A protein surface that mixes exposed hydrocarbon with charged side chains and open backbone poses a chemical problem: a binder has to displace water from the oily parts without stranding polar groups or pushing like charges together. The target here, a DUF1845 domain-containing protein from Pseudomonadota, presented such a surface to a 75-residue minibinder. Every structure and every effect on binding described below was computed, and none was measured.

Target sequence: MVAAQHPQELEAPLGAPQPSTSNSGLKPIARLVGENRIKRIVPETAASAQVTYSSVYVRDFLRSAYNFCSSKFSVARSGKTRALDEKFREAELWFEKAIAWHANKSQTPIPIETDTVEVQVTHPLSGRLIRLLNQHDRLFALAIFARVANSISALEFEGTMKVAGSKIASIHQSCIPDNDRFAADGAQDGDTPAG

Starting binder: QENARAIKEFLKSGGVLDFAQAEKLKAAYREAMAKHPGKQGEIRELLRKILQALMRGEPPADEVLRQLLEFVEQQ

A model of the two together, with the target as the first chain:
Amino acid sequence: MVAAQHPQELEAPLGAPQPSTSNSGLKPIARLVGENRIKRIVPETAASAQVTYSSVYVRDFLRSAYNFCSSKFSVARSGKTRALDEKFREAELWFEKAIAWHANKSQTPIPIETDTVEVQVTHPLSGRLIRLLNQHDRLFALAIFARVANSISALEFEGTMKVAGSKIASIHQSCIPDNDRFAADGAQDGDTPAG
Amino acid sequence: QENARAIKEFLKSGGVLDFAQAEKLKAAYREAMAKHPGKQGEIRELLRKILQALMRGEPPADEVLRQLLEFVEQQ
């Protein structure tokens, strides 16, 4: 047994009766396993939204990646915020064009059932991300219908959905710290010498 | 006949529908639609369930594939 058990249940060691006695009104932030950084980032009054989805891609993103991205939006510095805004603008324009193009290819749309999940909206970029996820599912349905109608090739269908996933993945990747630092003007490491 | 084989092979696999298998089922769907103009609503519902499974990364229900096979094999 080592005395280096401080990272284990910090709330439990802190939860051993350790009252906050600060008169300055500051309380120590309890360290929680698995969520301590996210709690410090997410505002206490975050709004909830019901998000509809139809694909496994969007379901899995909402369940496993959305909250991480949303929390990172809330604390992004101006350089990262500019880089994210640029990636969002690129993705939004691409989805708008792709959806319009495929909508003109489908003759008999088939209704697809949706499911709903509740998520927290902590930042305007979180709302933009939800709208992109909705556009992904709209595009996916339209592209499938166009492929069924033989209005696009199999190669075009596969390419379209790979690009759609990459647009969303690019935003998710920009939220991952430490390996791709952004300069204050939003440029990635390729524009700023390592150092 | 080739479309019927594609459905039978997918039934045996029991796996999640990928894009290549969706292409084979699309051909079967079009054959079923051409053979049964009075039943296009029923056949379109089968396609809807297949597409729903594709979008969710789930295998289509065996009954859906079996019904599509019946349409493809029926005169």

The starting design served as the first lead. It had no reliable pose on the target, so no partners could be assigned to Gln52, in binder helix 3, when it was replaced in Gln52Arg. The mutant was predicted to bind worse. Its placement was also uncertain, leaving no structural explanation.

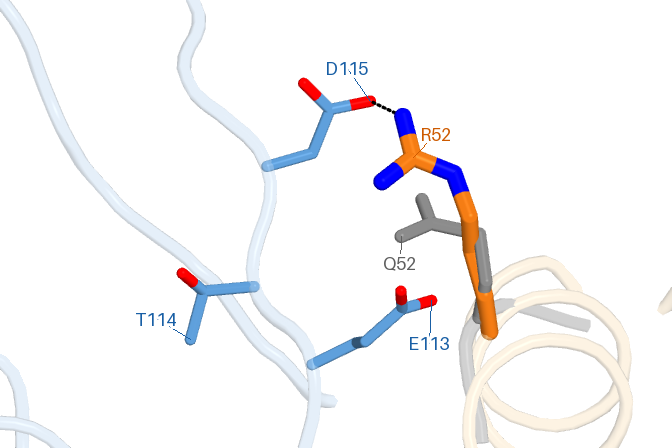
Gln52Arg near target Glu113, Thr114 and Asp115, with the old binder overlaid on the new pose, the old side chain gray, the new one orange and target residues blue. Here and below, any dashes link polar atoms that lie close in one sampled model; only those that persist from model to model count as bonds in the text.

Met55Lys exchanged a flexible, nonpolar side chain in the same helix, again without known partners, for a charged one. Computed binding went down. No dependable pose emerged to show why.

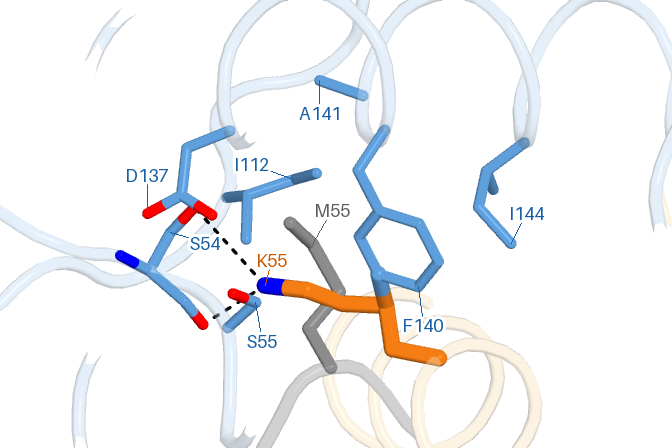
Met55Lys among target residues including Ile112, Phe140, Ala141 and Ile144.

Leu51Tyr put a phenol ring at another helix 3 position whose contacts were undefined. This mutant scored below the starting design. It could not be placed reliably either, so the cause remained open.

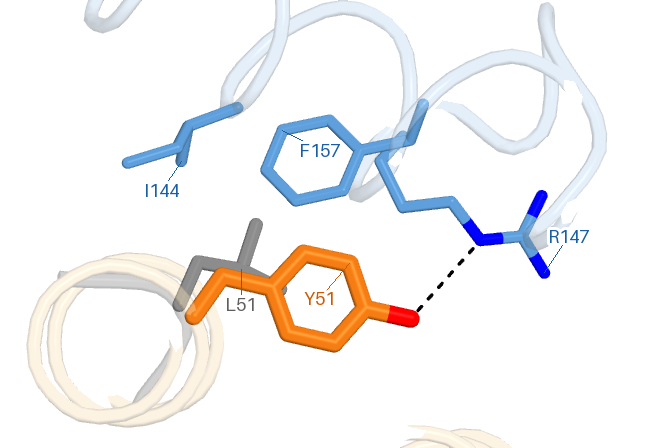
Leu51Tyr near target Ile144, Arg147 and Phe157, with the old binder overlaid on the new pose.

In binder helix 2, Lys26Phe replaced a charged residue that likewise had no assignable contacts. The mutant was predicted to bind far more tightly and became the current lead. It adopted a well-defined pose, with Phe26 against target Ile144, Arg147 and Val148. The ring probably covered this largely nonpolar patch without the cost of stripping water from a lysine.

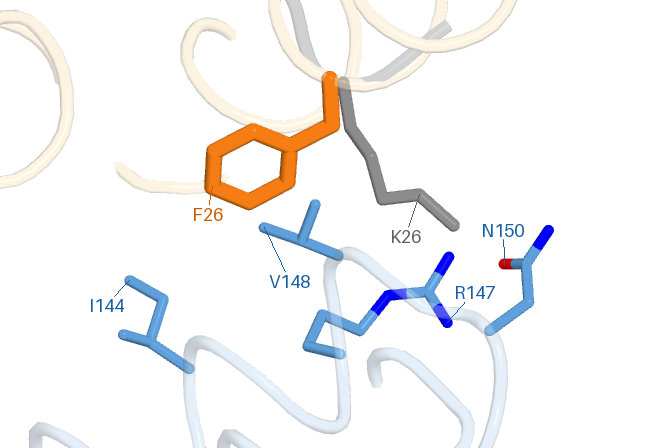
Lys26Phe beside target Ile144, Arg147, Val148 and Asn150.

One turn along, Arg30Phe replaced an arginine that hydrogen-bonded to target Asn150 and to the backbone of Arg147 and Val148, while lying near the positive charge of Arg147. Computed binding fell steeply. Phe30 touched only Val148, and target Ile144 lost binder Phe26 and Leu54 while gaining Met55. The hydrogen bonds had apparently held the binder in register, outweighing any repulsion.

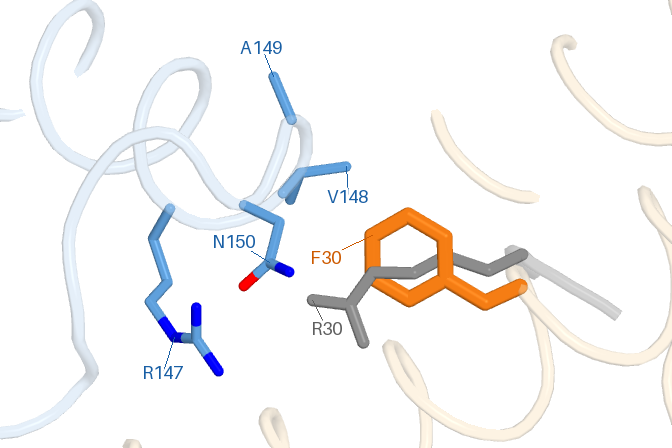
Arg30Phe beside the target stretch from Arg147 to Asn150.

Leu54Phe enlarged a helix 3 residue that rested on target Ile144. The replacement was expected to enhance affinity and was carried forward. Phe54 kept Ile144 and also reached target Phe140. This aromatic contact seemed to outweigh two losses, between binder Phe26 and target Arg147 and between binder Leu51 and target Phe145.

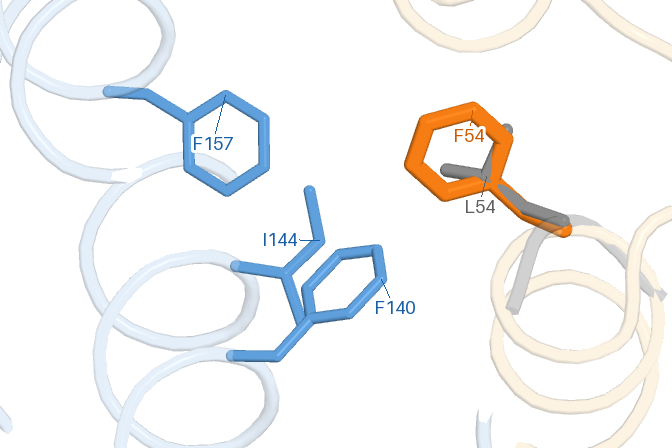
Leu54Phe with target Phe140, Ile144 and Phe157.

Phe19Glu removed a helix 2 ring that touched target Ile144, Arg147, Ala154, Phe157 and Glu158. The mutant was predicted to bind more weakly than the current lead. Glu19 still met Phe157 but brought its negative charge close to Glu158, a likely source of repulsion. Binder Gln52 also lost its hydrogen bond to the backbone of target Glu113.

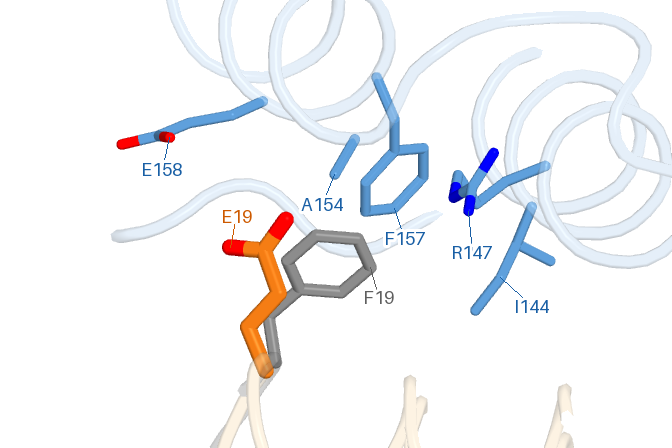
Phe19Glu with target Ile144, Arg147, Ala154, Phe157 and Glu158.

Met55Gln altered a binder residue that now nestled among target Ile112, Phe140 and Ala141 and shared a backbone hydrogen bond with target Val56. It scored below the current lead. Gln55 kept that bond, Ile112 and Phe140, and traded Ala141 for target Ser54 and Ser55, while binder Gln52 again lost its bond to Glu113. An amide probably suited these oily surroundings less well than a thioether.

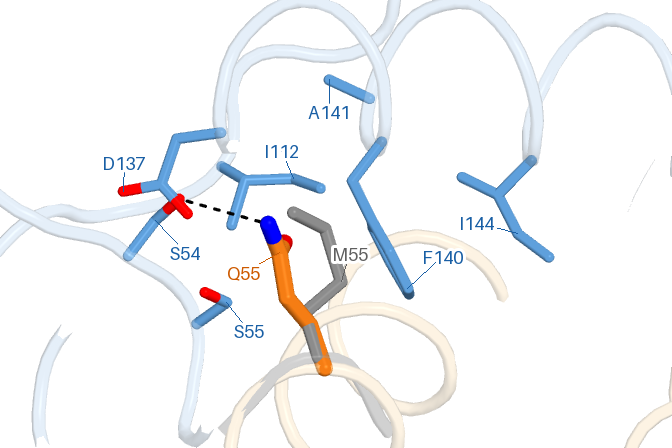
Met55Gln among target residues including Ser54, Ser55, Ile112 and Phe140.

Phe19Asn put a small, neutral amide in place of the binder ring that lay by target Phe157, Glu158 and their neighbours. Computed binding stayed about level, and the lead kept Phe19. Asn19 touched only Glu158, but binder Glu23, Phe26 and Phe54 picked up target Ala154, Arg147 and Phe157, respectively. The comparison suggested that glutamate had suffered more from its charge than from the missing ring.

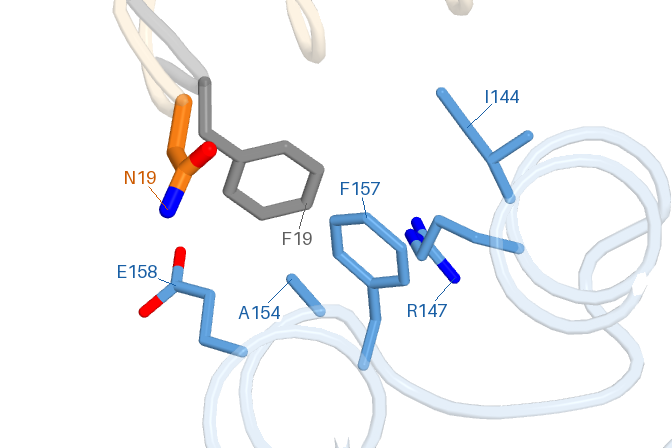
Phe19Asn with target Ile144, Arg147, Ala154, Phe157 and Glu158.

Ala61Thr changed a binder loop residue that had no lasting contact with the target. Predicted affinity hardly moved, and the replacement was not kept. Thr61 also stayed off the interface, although binder Leu51 regained target Phe145.

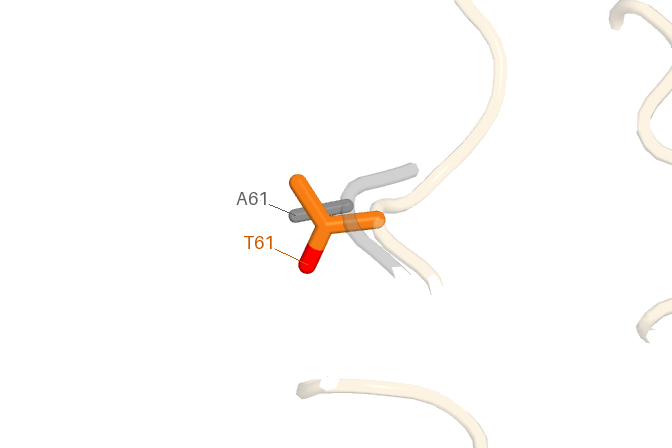
Ala61Thr, with no target residue near enough to be drawn.

Leu51Val/Gly57Asn shortened a helix 3 residue that touched target Ile144 and added a side chain to a loop glycine that only grazed target Val56. The double mutant was predicted to bind better and became the current lead. Val51 met target Ile112, Ile144 and Phe145, and Asn57 settled against Val56. Binder Leu47 gained Phe145, while binder Met55 gained target Ser55 and Ile144. Helix 3 may have seated more snugly, but neither replacement was tried alone, so the credit could not be divided.

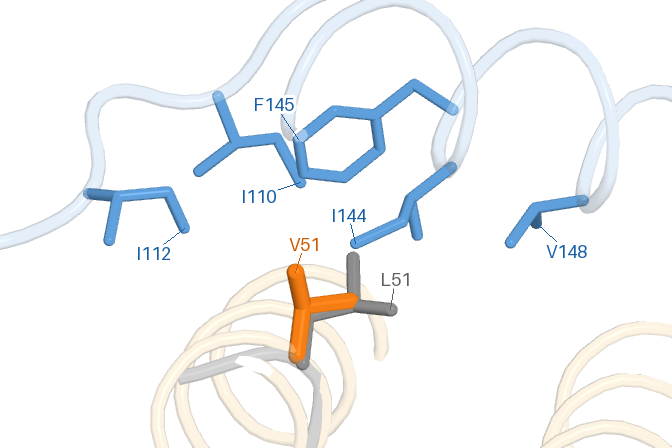
Leu51Val with target Ile110, Ile112, Ile144, Phe145 and Val148.

At the end of helix 3, Arg56Thr replaced a residue that hydrogen-bonded to the backbone of target Glu113. The mutant scored about even with the current lead and was set aside. Thr56 merely brushed target Ser54 and Val56, suggesting that the lost bond had offered little advantage over bonding to water.

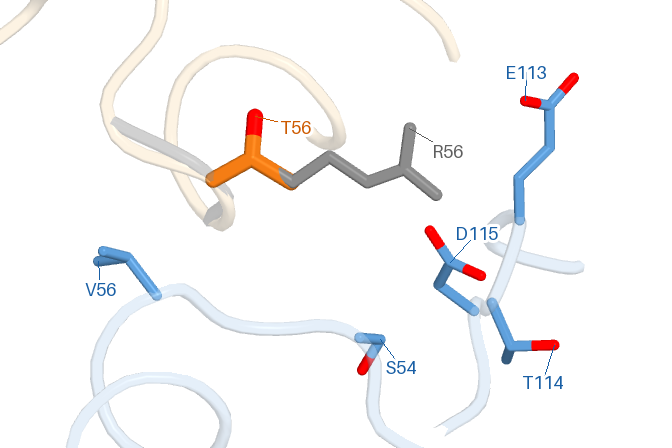
Arg56Thr near target Ser54, Val56 and Glu113 to Asp115.

Glu23Asp shortened a helix 2 acid that lay along target Arg147 and formed a salt bridge with it. Computed binding was essentially unchanged, so Glu23 stayed. Asp23 preserved the salt bridge, and binder Phe54 gained target Phe157. Either chain length seemed able to present the charge.

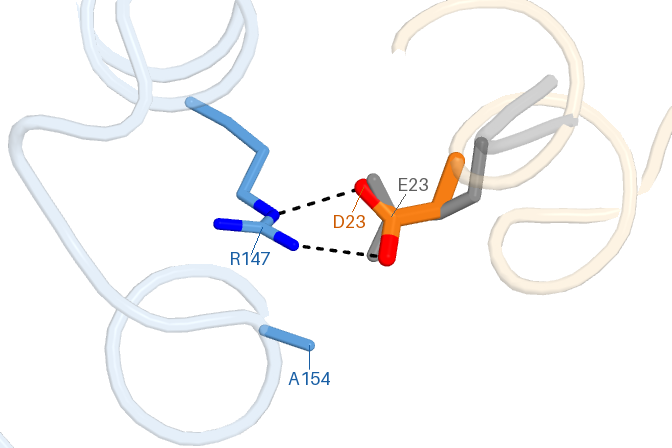
Glu23Asp with target Arg147 and Ala154.

Phe54Arg put a cation in place of the binder ring spanning target Phe140 and Ile144. This replacement was expected to reduce affinity. Arg54 retained only Phe140, binder Phe19 lost target Arg147, and binder Arg56 lost its bond to Glu113. A strongly hydrated guanidinium group was probably a poor cover for this hydrophobic surface.

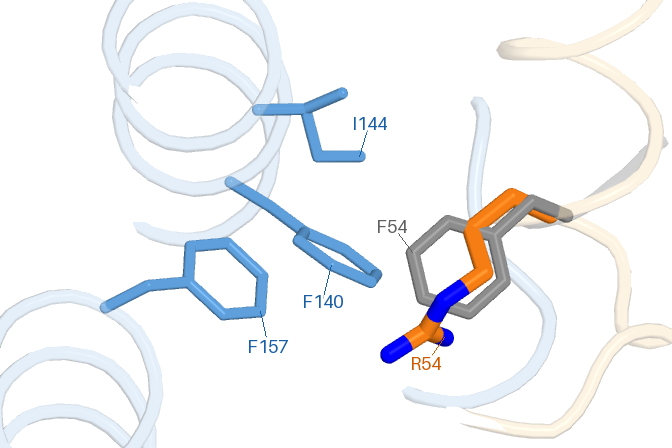
Phe54Arg with target Phe140, Ile144 and Phe157.

Leu47Ile moved the branch point of a helix 3 side chain that touched target Phe145 and Val148. The mutant was predicted to bind about as well as the current lead, which stood. Ile47 held only Val148 and binder Met55 lost target Ile144. New contacts from binder Phe26 to target Arg147 and from binder Arg48 to target Pro111 may have compensated.

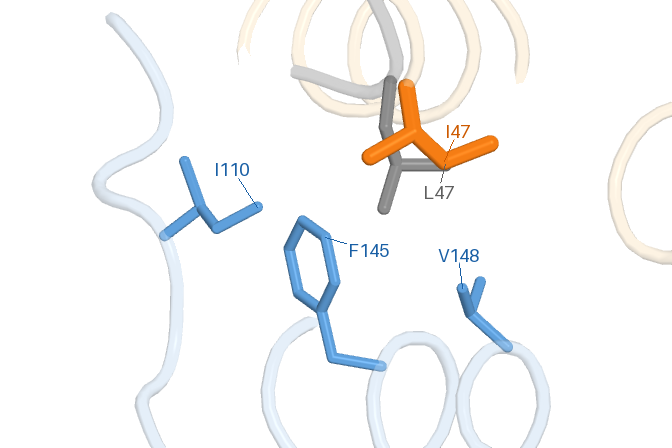
Leu47Ile with target Ile110, Phe145 and Val148.

Gln1Ser changed the binder's first residue, which had no stable partner on the target. It made no clear difference to computed binding and was not adopted. Serine stayed out of the interface too, the likely reason.

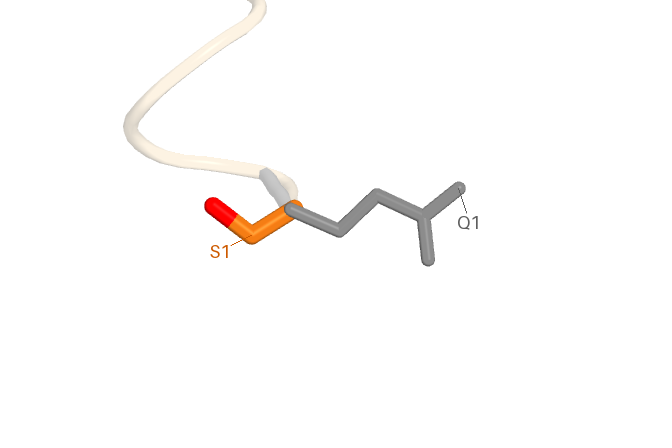
Gln1Ser, with no target residue within drawing range.

Leu47Phe/Met55Tyr placed two rings in helix 3. Leu47 had touched target Phe145 and Val148, while Met55 had sat among target Ser54, Ser55, Ile112, Phe140, Ala141 and Ile144, its backbone bonded to Val56. Together the replacements lowered predicted affinity. Both rings kept those partners, and Tyr55 added a hydrogen bond to the backbone of Ala141, while binder Phe26 exchanged target Ile144 for Arg147. Crowding was possible, but the contacts neither clearly explained the loss nor singled out one replacement.

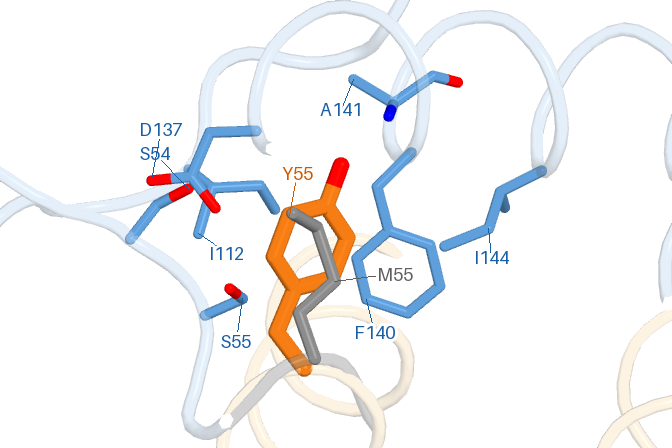
Met55Tyr among target residues including Ile112, Phe140, Ala141 and Ile144.

Arg48Gln neutralized a helix 3 residue that leaned on target Ile110 and formed a salt bridge with Glu113. The mutant scored on a par with the current lead, and Arg48 was retained. Gln48 kept Ile110 and hydrogen-bonded to the backbone of target Pro111, so one polar interaction plausibly stood in for another.

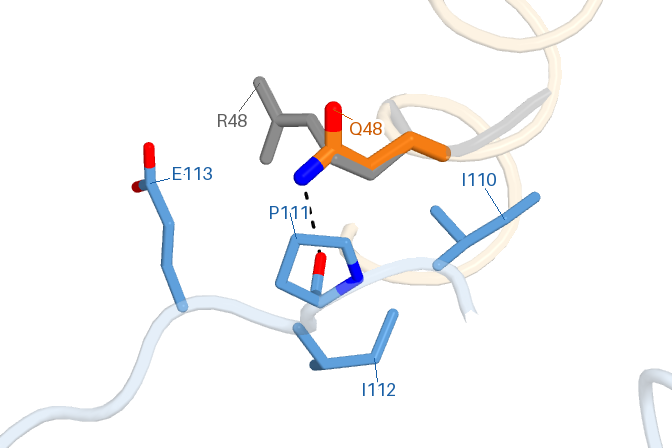
Arg48Gln beside the target loop from Ile110 to Glu113.

The best design overall was Lys26Phe/Leu51Val/Leu54Phe/Gly57Asn. It was predicted to bind far better than the starting design, through a confidently modelled interface.

Final binder: QENARAIKEFLKSGGVLDFAQAEKLFAAYREAMAKHPGKQGEIRELLRKIVQAFMRNEPPADEVLRQLLEFVEQQ

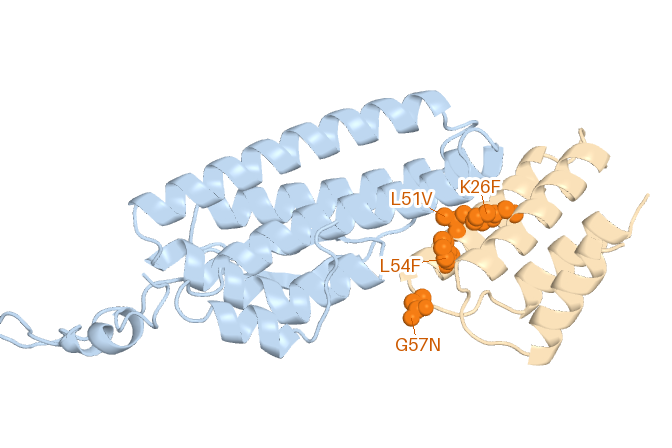
The final complex, with the target pale blue, the binder pale orange and the side chains that differ from the start as orange spheres.

The predictions favored a binder whose helices 2 and 3 laid nonpolar side chains over target Ile112, Phe140, Ile144, Phe145 and Val148. On the binder, that meant phenylalanine at 26, which gave the largest computed gain, phenylalanine at 54, methionine at 55, and leucine or isoleucine at 47. Valine at 51 and asparagine at 57 were favored as a pair. Among the polar residues, Arg30 stood out, probably for its hydrogen bonds to the target's backbone and Asn150. There was more freedom elsewhere: binder position 23 accepted either acid, 48 took glutamine, 56 took threonine and 19 took asparagine.

The predictions disfavored positive charge at binder positions 26, 54 and 55, an amide at 55, an acid at 19 beside target Glu158, and a ring in place of Arg30. Nor did added aromatic bulk suit every nonpolar position, since tyrosine at 51, tried only in the starting design, and the paired rings at 47 and 55 both lowered computed binding.